# Substitutions on a Minibinder for the Archaeal Nascent Polypeptide-Associated Complex Protein

The target is the nascent polypeptide-associated complex protein from Archaea.

Target sequence: MLGRKMSPRALARTLKRMGITVKEIPDATEVTIRTGTEIIVIEEPKIQVMKMQGEEIFQITGKTVRKPLVVEERIEIPDEDVKLVAEQVGCSLEEAEKALIESKGDIAEAIIRLRAEKK

Starting binder, the first baseline: SEEETTFFIRVDKNGKVSGPFSAKDADASAYIGFKSPELAELFKDMTIKDLAEAFDYLDEENQ

Structure prediction before any mutation:
Amino acid sequence: MLGRKMSPRALARTLKRMGITVKEIPDATEVTIRTGTEIIVIEEPKIQVMKMQGEEIFQITGKTVRKPLVVEERIEIPDEDVKLVAEQVGCSLEEAEKALIESKGDIAEAIIRLRAEKK
Amino acid sequence: SEEETTFFIRVDKNGKVSGPFSAKDADASAYIGFKSPELAELFKDMTIKDLAEAFDYLDEENQ
Repeated sequence: MLGRKMSPRALARTLKRMGITVKEIPDATEVTIRTGTEIIVIEEPKIQVMKMQGEEIFQITGKTVRKPLVVEERIEIPDEDVKLVAEQVGCSLEEAEKALIESKGDIAEAIIRLRAEKK
Repeated sequence: SEEETTFFIRVDKNGKVSGPFSAKDADASAYIGFKSPELAELFKDMTIKDLAEAFDYLDEENQ
């Protein structure tokens, strides 16, 4: 419609002649971008991907929430809790500790989880 | 109130991530950091609005 030097439409035609396409990633509910200083959460995003000669450009649009950077959540498990779980289930201390970590320190949940497994 | 924001992220052939690239103003220049001189020249002087519009044109032509 409007003819401009290097208009968006002209760029698109040039890229198409080079065999470059865009596709949408459907059904995305969230995108999380972890930077060195913050976490950016994009809700109900529209995601388009352009592939070019082994490189990809993602265009992501949506409502944005910025959060403080959280390096890693660490859960301390008391040795006595590990021993308790291992004794209750009859498993190794390593198995008990792993289950407690996965259950965020909840002894009852860890026991239930372990009993549902064949160990 | 909350506003929508557009981000661009580039992933090279080795899986290395560049970005996010964004601007508050849709008329701001869209710098993607291409290493290829050919690609850098094609996207030279593109604004965020221009780049988003080009993405939509390419997407529509795939119908």

Structures and effects alike are computed with a structure prediction model, and no experiment has confirmed any of them.

## F7V/F8V/K13I/A54D

As for F7V/F8V/K13I/A54D, the binder is predicted to end up binding worse. In the baseline, F7 on strand 1 lies against target residues I40, I42 and T64. V7 keeps the backbone pairing with I60 but loses all three of those contacts. Its neighbor V8 makes only light contact, and I13, in the loop after the strand, still rests on G54. On helix 2, A54 sits against P8 and L11, whereas D54 meets R9 instead. Valine is probably too small to fill the space phenylalanine occupies, but the whole binder shifts and four substitutions change together, so none can be blamed alone. The baseline stays as it is.

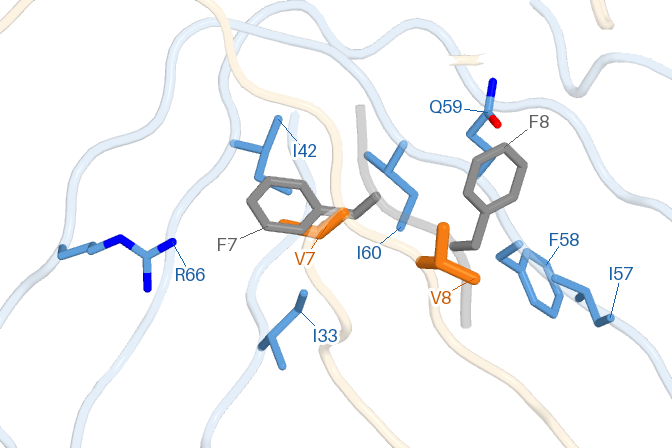
F7V and F8V near target residues I42, I60 and R66, with the old side chains in gray, the new ones in orange and the target in blue. These views use one predicted model apiece and draw its polar contacts as dashes; the discussion ignores those that don't recur across predictions.

## L51D/Y57W

Engineered into the baseline, the L51D/Y57W substitutions loosen predicted binding to the target. Both positions are on helix 2. L51 only grazes target residue Q59, and D51 makes no lasting contact at all. Y57 does more: it touches P8, R9 and A12 and hydrogen-bonds to R9. W57 keeps only A12. The loss of the polar link to R9 may contribute, though the two substitutions are not separated. Neither is carried forward.

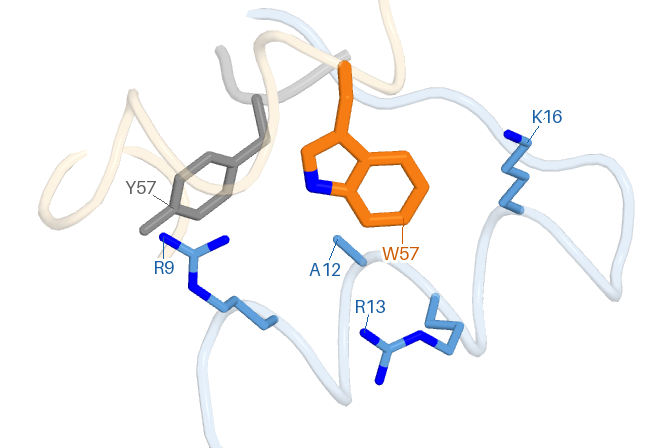
Y57W near target residues R9, A12 and K16, with the old binder laid onto the new pose.

## T6F/F7Q

The T6F/F7Q form of the binder is predicted to grip the target much less tightly. These neighbors share strand 1. In the baseline, T6 contacts Q59 and hydrogen-bonds to T61, while F7 covers I40, I42 and T64. The mutant yields no trustworthy interface, so there are no new contacts to compare. A plausible inference is that polar Q7 suits the greasy surface of I40 and I42 poorly, but F6 arrives at the same time and may matter as much. The baseline is unchanged.

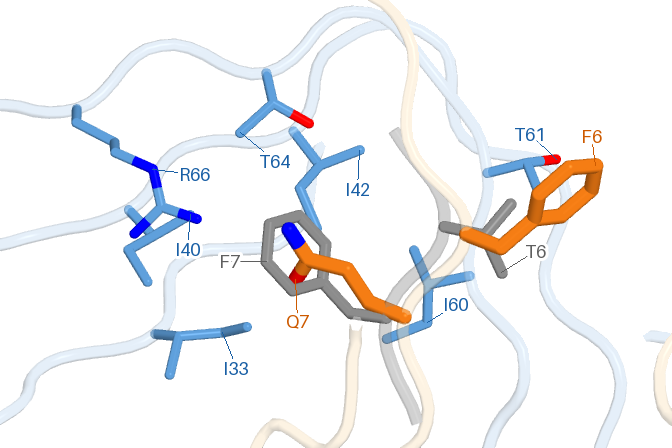
F7Q and T6F near target residues I40, I42, T61 and T64.

## F7Y/D50E

In the presence of F7Y/D50E, modelled binding to the target appears enhanced. Y7 retains every contact F7 makes with I40, I42 and T64, as well as the backbone pairing with I60, and adds a hydrogen bond to R66. At the start of helix 2, D50 touches only P8, while E50 keeps that contact and forms a salt bridge with K5. The likely reason is that both substitutions add a polar or charged partner without giving up existing contacts, though their shares are unknown. Y7 and E50 both enter the new baseline.

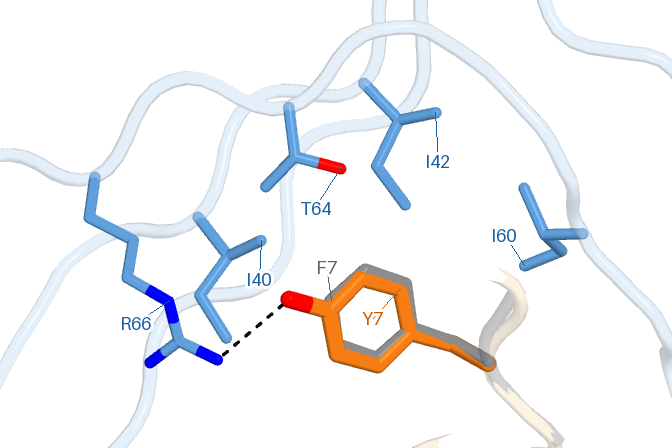
F7Y near target residues I40, I42, T64 and R66.

## D12N/S36Y

There is reason to expect that D12N/S36Y makes binding to the target weaker. N12, near the end of strand 1, stays against E55 just as D12 does. In the loop before helix 1, S36 only brushes Q53, whereas Y36 reaches M52 and I57 and hydrogen-bonds to E55. On paper the mutant gains contacts, so the contacts do not explain the predicted loss. Extra contact is no guarantee of a better interface. The baseline keeps D12 and S36.

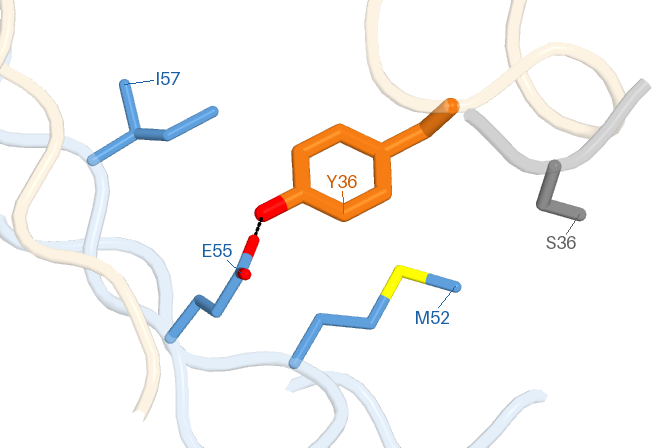
S36Y near target residues M52, E55 and I57, with the old binder laid onto the new pose.

## F8M/L42F/M46E/L58K

Mutation: F8M/L42F/M46E/L58K; predicted binding call: strongly weakened relative to the baseline. M8 on strand 1 still sits on Q59, and F42 on helix 1 now meets M50. The other two positions lose their hold. M46, in the loop between the helices, contacts M6 and L11, while E46 contacts nothing steadily. L58, near the end of helix 2, nestles among A12, L15, K16, T21 and V22, and K58 abandons them all. Placing a charge where a greasy side chain was buried probably costs binding, but the binder also shifts, and the four effects cannot be untangled. None is kept.

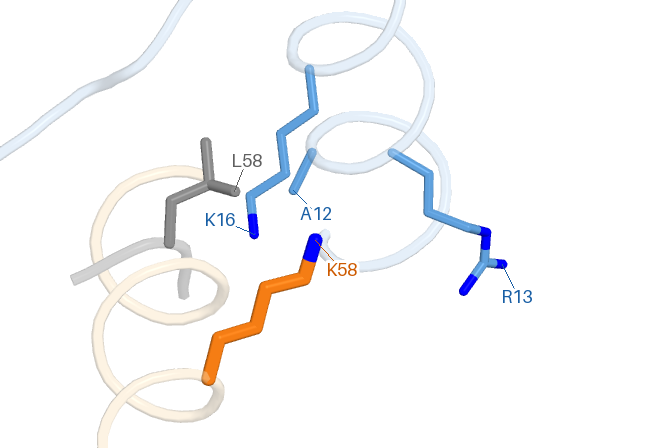
L58K near target residues A12, R13 and K16, with the old binder laid onto the new pose.

## T6Y/D59L

As for T6Y/D59L, the binder is predicted to end up binding worse. T6 touches Q59 and hydrogen-bonds to T61; the larger Y6 only lies against T61. D59, in the loop after helix 2, hydrogen-bonds to Q48 but sits near the like-charged E24. L59 removes that repulsion and contacts V22, K23 and Q48, yet it cannot replace the hydrogen bond. Losing polar links at both positions may outweigh the added contact, with no way to say which matters more. The baseline remains.

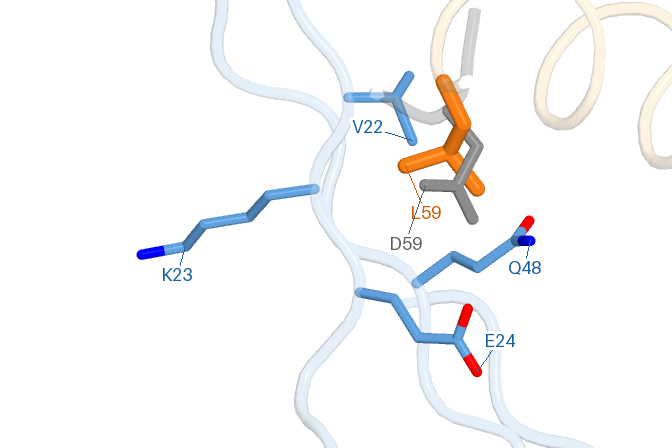
D59L near target residues V22, K23, E24 and Q48.

## R10Q/K35E

Engineered into the baseline, the R10Q/K35E substitutions tighten predicted binding to the target. R10, on strand 1, forms a salt bridge with E55, and Q10 exchanges it for a hydrogen bond to the same residue. K35, in the loop before helix 1, has no steady partner, while E35 lightly touches E55. Elsewhere, F43 gains I57 and L58 gains M50, but D56 loses its salt bridge with K46 and its hydrogen bond to Q48. This mixed ledger does not clearly explain the improvement. Q10 and E35 join the baseline.

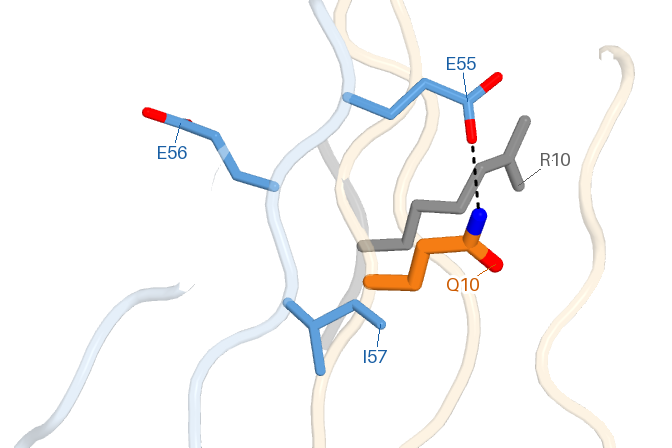
R10Q near target residues E55, E56 and I57.

## F8Y/F43Y/E50Q/A52M

The F8Y/F43Y/E50Q/A52M form of the binder is predicted to grip the target much less tightly. In the baseline, F8 rests on Q59, F43 on helix 1 sits among L11, M52 and I57, E50 pairs with K5, and A52 on helix 2 only grazes Q59. No dependable interface emerges for the mutant, so new contacts cannot be described. One plausible factor is E50Q, which removes the negative charge that pairs with K5, but any of the four could contribute. The baseline stands.

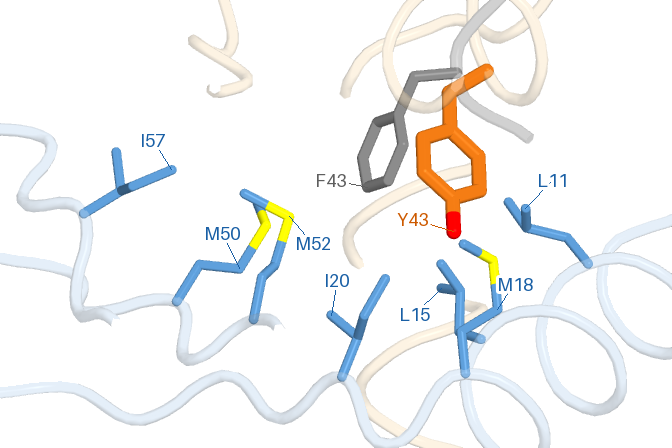
F43Y near target residues L11, L15, M52 and I57.

## K13H/D45W/Y57I/Q63G

In the presence of K13H/D45W/Y57I/Q63G, modelled binding to the target appears greatly diminished. K13 lies over G54 in the baseline, D45 uses its backbone to hydrogen-bond to K5, Y57 covers P8, R9 and A12, and Q63, at the chain's end, has no steady contact. The mutant's placement on the target is too uncertain to interpret, so the contacts offer no explanation and no substitution can be singled out. All four are dropped.

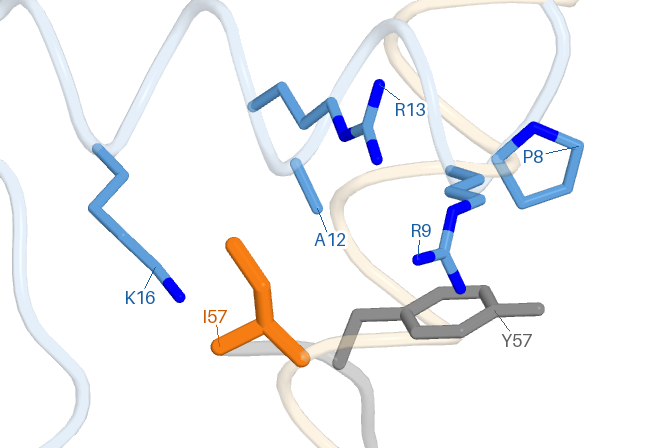
Y57I near target residues P8, R9 and A12, with the mutant laid onto the earlier pose.

## E4N/A52M/A54L/Y57L

There is reason to expect that E4N/A52M/A54L/Y57L makes binding to the target stronger. At the start of strand 1, E4 touches T61 and G62, while N4's side chain hydrogen-bonds to the backbone of K63. On helix 2, M52 only grazes Q59, as A52 does. A54 meets P8 alone, but L54 reaches L11, A12, L15 and M50. L57 keeps Y57's contacts with P8, R9 and A12, and its backbone hydrogen-bonds to K16. The larger greasy side chain at 54 probably helps by covering more of a greasy surface, though the mutant does not isolate it. All four substitutions enter the baseline.

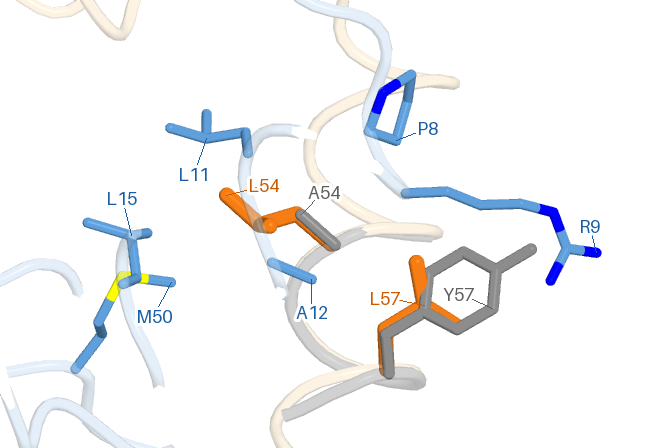
Y57L and A54L near target residues P8, L11, A12, L15 and M50.

## F34I/E60Q

Mutation: F34I/E60Q; predicted binding call: weakened relative to the baseline. F34, in the loop before helix 1, lies against M52, E55 and I57, while I34 has only faint contact with M52 and E55. E60, in the loop after helix 2, hydrogen-bonds to T21, touches K23 and pairs through its backbone with V22. Q60 holds none of these steadily. Isoleucine's lack of a broad aromatic ring may explain the thinner contact at 34, but the loss cannot be divided between the two positions. The baseline retains F34 and E60.

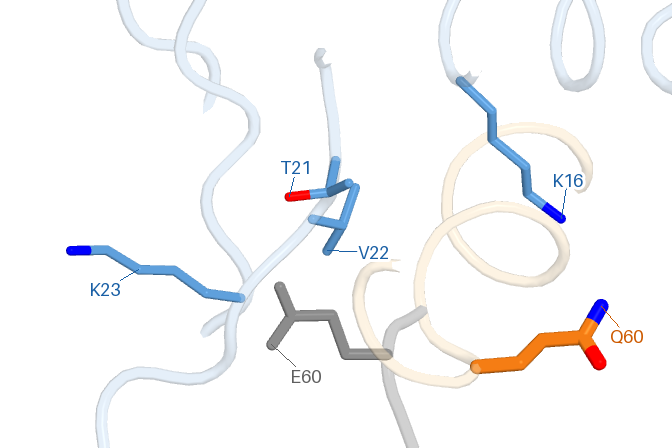
E60Q near target residues T21, V22 and K23.

## D12N/E50D

As for D12N/E50D, the binder is predicted to end up binding about as well as before. N12 makes lighter contact with E55 than D12 does. D50 is shorter than E50 but still forms the salt bridge with K5 and still touches P8. Keeping the negative charge probably preserves this corner of the interface. With no predicted gain, neither substitution is adopted.

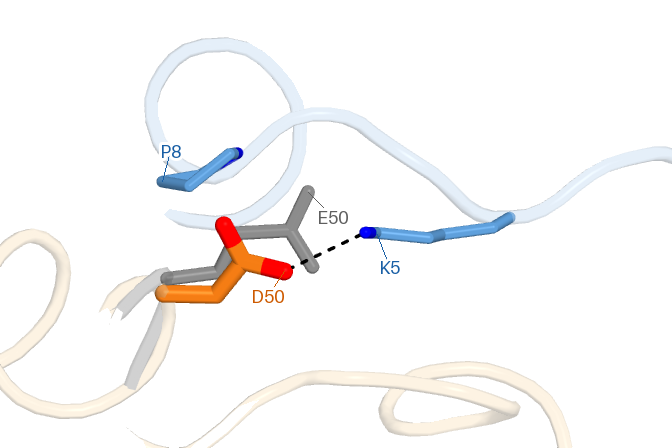
E50D near target residues K5 and P8.

## Q10Y/F55Q

Engineered into the baseline, the Q10Y/F55Q substitutions greatly loosen predicted binding to the target. Q10 hydrogen-bonds to E55. F55, on helix 2, is a hub, contacting V22, Q48, M50, I57 and Q59. The mutant gives no reliable interface to inspect. Replacing a large aromatic side chain with a polar one among V22, M50 and I57 is a plausible cause, but Q10Y comes with it and shares the suspicion. The baseline keeps both residues.

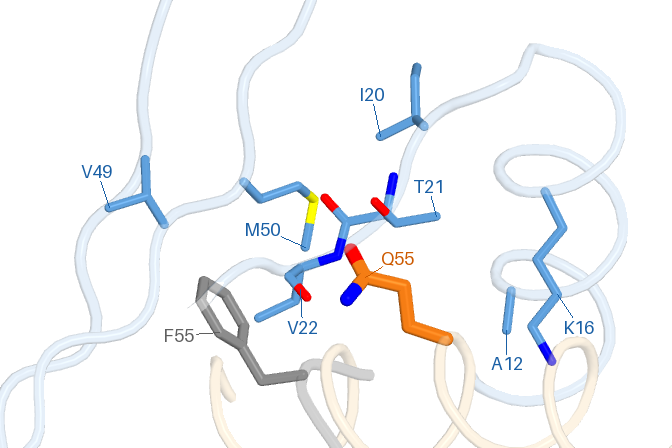
F55Q near target residues V22, V49 and M50, with the mutant laid onto the earlier pose.

## M52L

The M52L form of the binder is predicted to grip the target more tightly. This substitution stands alone, so the effect belongs to it. Even so, L52 grazes Q59 just as M52 does, and nearby contacts thin out: L58 leaves T21, and E60 loses K23 and its backbone pairing with V22. The contacts therefore do not explain the gain. L52 becomes part of the baseline.

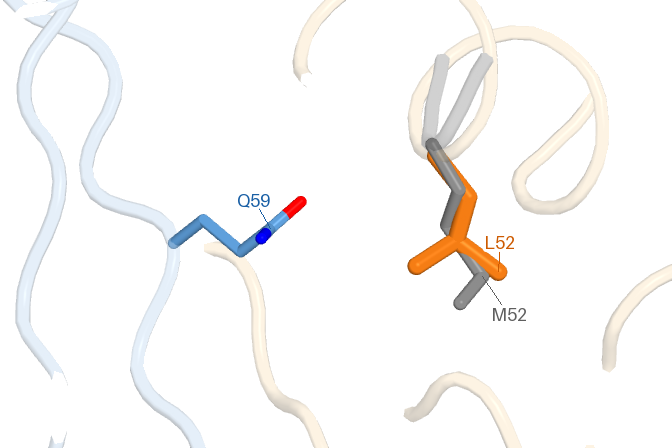
M52L near target residue Q59.

## S1A/L52F

In the presence of S1A/L52F, modelled binding to the target appears greatly diminished. S1, at the chain's start, has only a faint contact with T64, and A1 has none that lasts. F52 gains a great deal on paper, meeting V22, Q48, M50, I57 and Q59. But the binder shifts as a whole, E3 loses its backbone pairing with T64, and F34 lets go of E55 and I57. The bulky ring may not fit here without displacing the binder, though S1A is not separated from it. Neither substitution is kept.

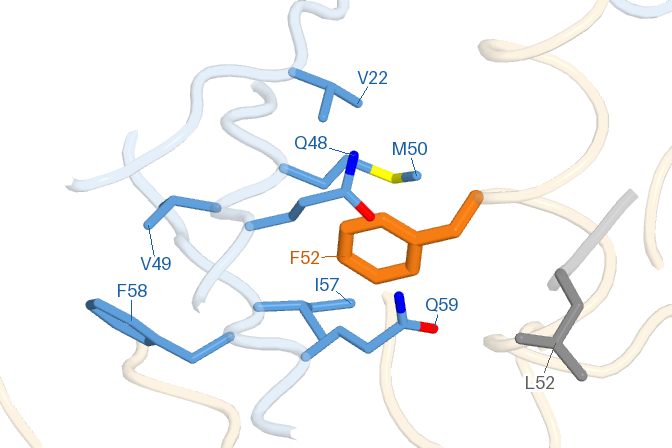
L52F near target residues V22, M50, I57 and Q59, with the old binder laid onto the new pose.

## The final design

The last baseline is the best design overall, and its binding is predicted to be far stronger than the starting binder's. It carries E4N, F7Y, R10Q, K35E, D50E, A52L, A54L and Y57L.

Final binder: SEENTTYFIQVDKNGKVSGPFSAKDADASAYIGFESPELAELFKDMTIKELLELFDLLDEENQ

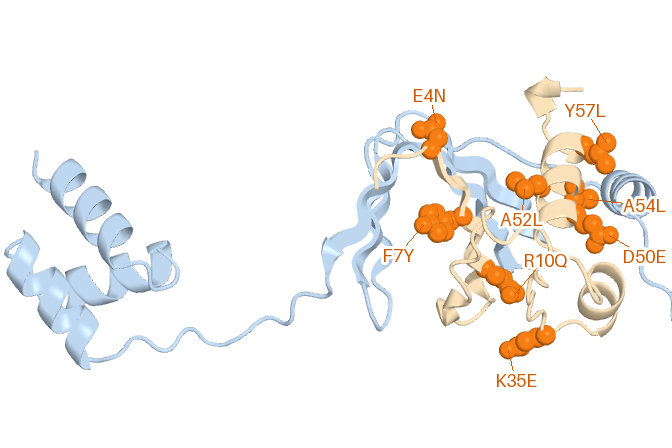
The whole final complex, with the target in pale blue, the binder in pale orange and the side chains that differ from the start as orange spheres.

## What this target wants from a binder

The predictions favor an aromatic residue at binder position 7, set against the target's I40 and I42. Tyrosine looks best because it can also hydrogen-bond to R66; valine and glutamine appear only in weaker mutants. Phenylalanine is the safer choice at 8, 34, 43 and 55, since every replacement tried there belongs to a weaker mutant, always alongside other substitutions.

On helix 2, the predictions favor greasy side chains facing the target's own helices: leucine at 54, 57 and 58. Aspartate at 54 and lysine at 58 both occur in losing mutants. Position 57 is subtler, because tryptophan and isoleucine also occur in losing mutants. Position 52 prefers leucine to methionine, the one preference isolated here, and phenylalanine there looks risky.

Position 50 wants a negative charge to face K5. Glutamate and aspartate seem nearly interchangeable, while glutamine appears in a much weaker mutant. Small, polar T6 and acidic D59 and E60 are also worth keeping, with the same doubt about combined substitutions. Glutamine serves well at 10.

What to avoid, then, is charge or polarity in the greasy patches, and bulk added merely to gain contacts. S36Y and L52F both gain contacts in mutants predicted to bind worse.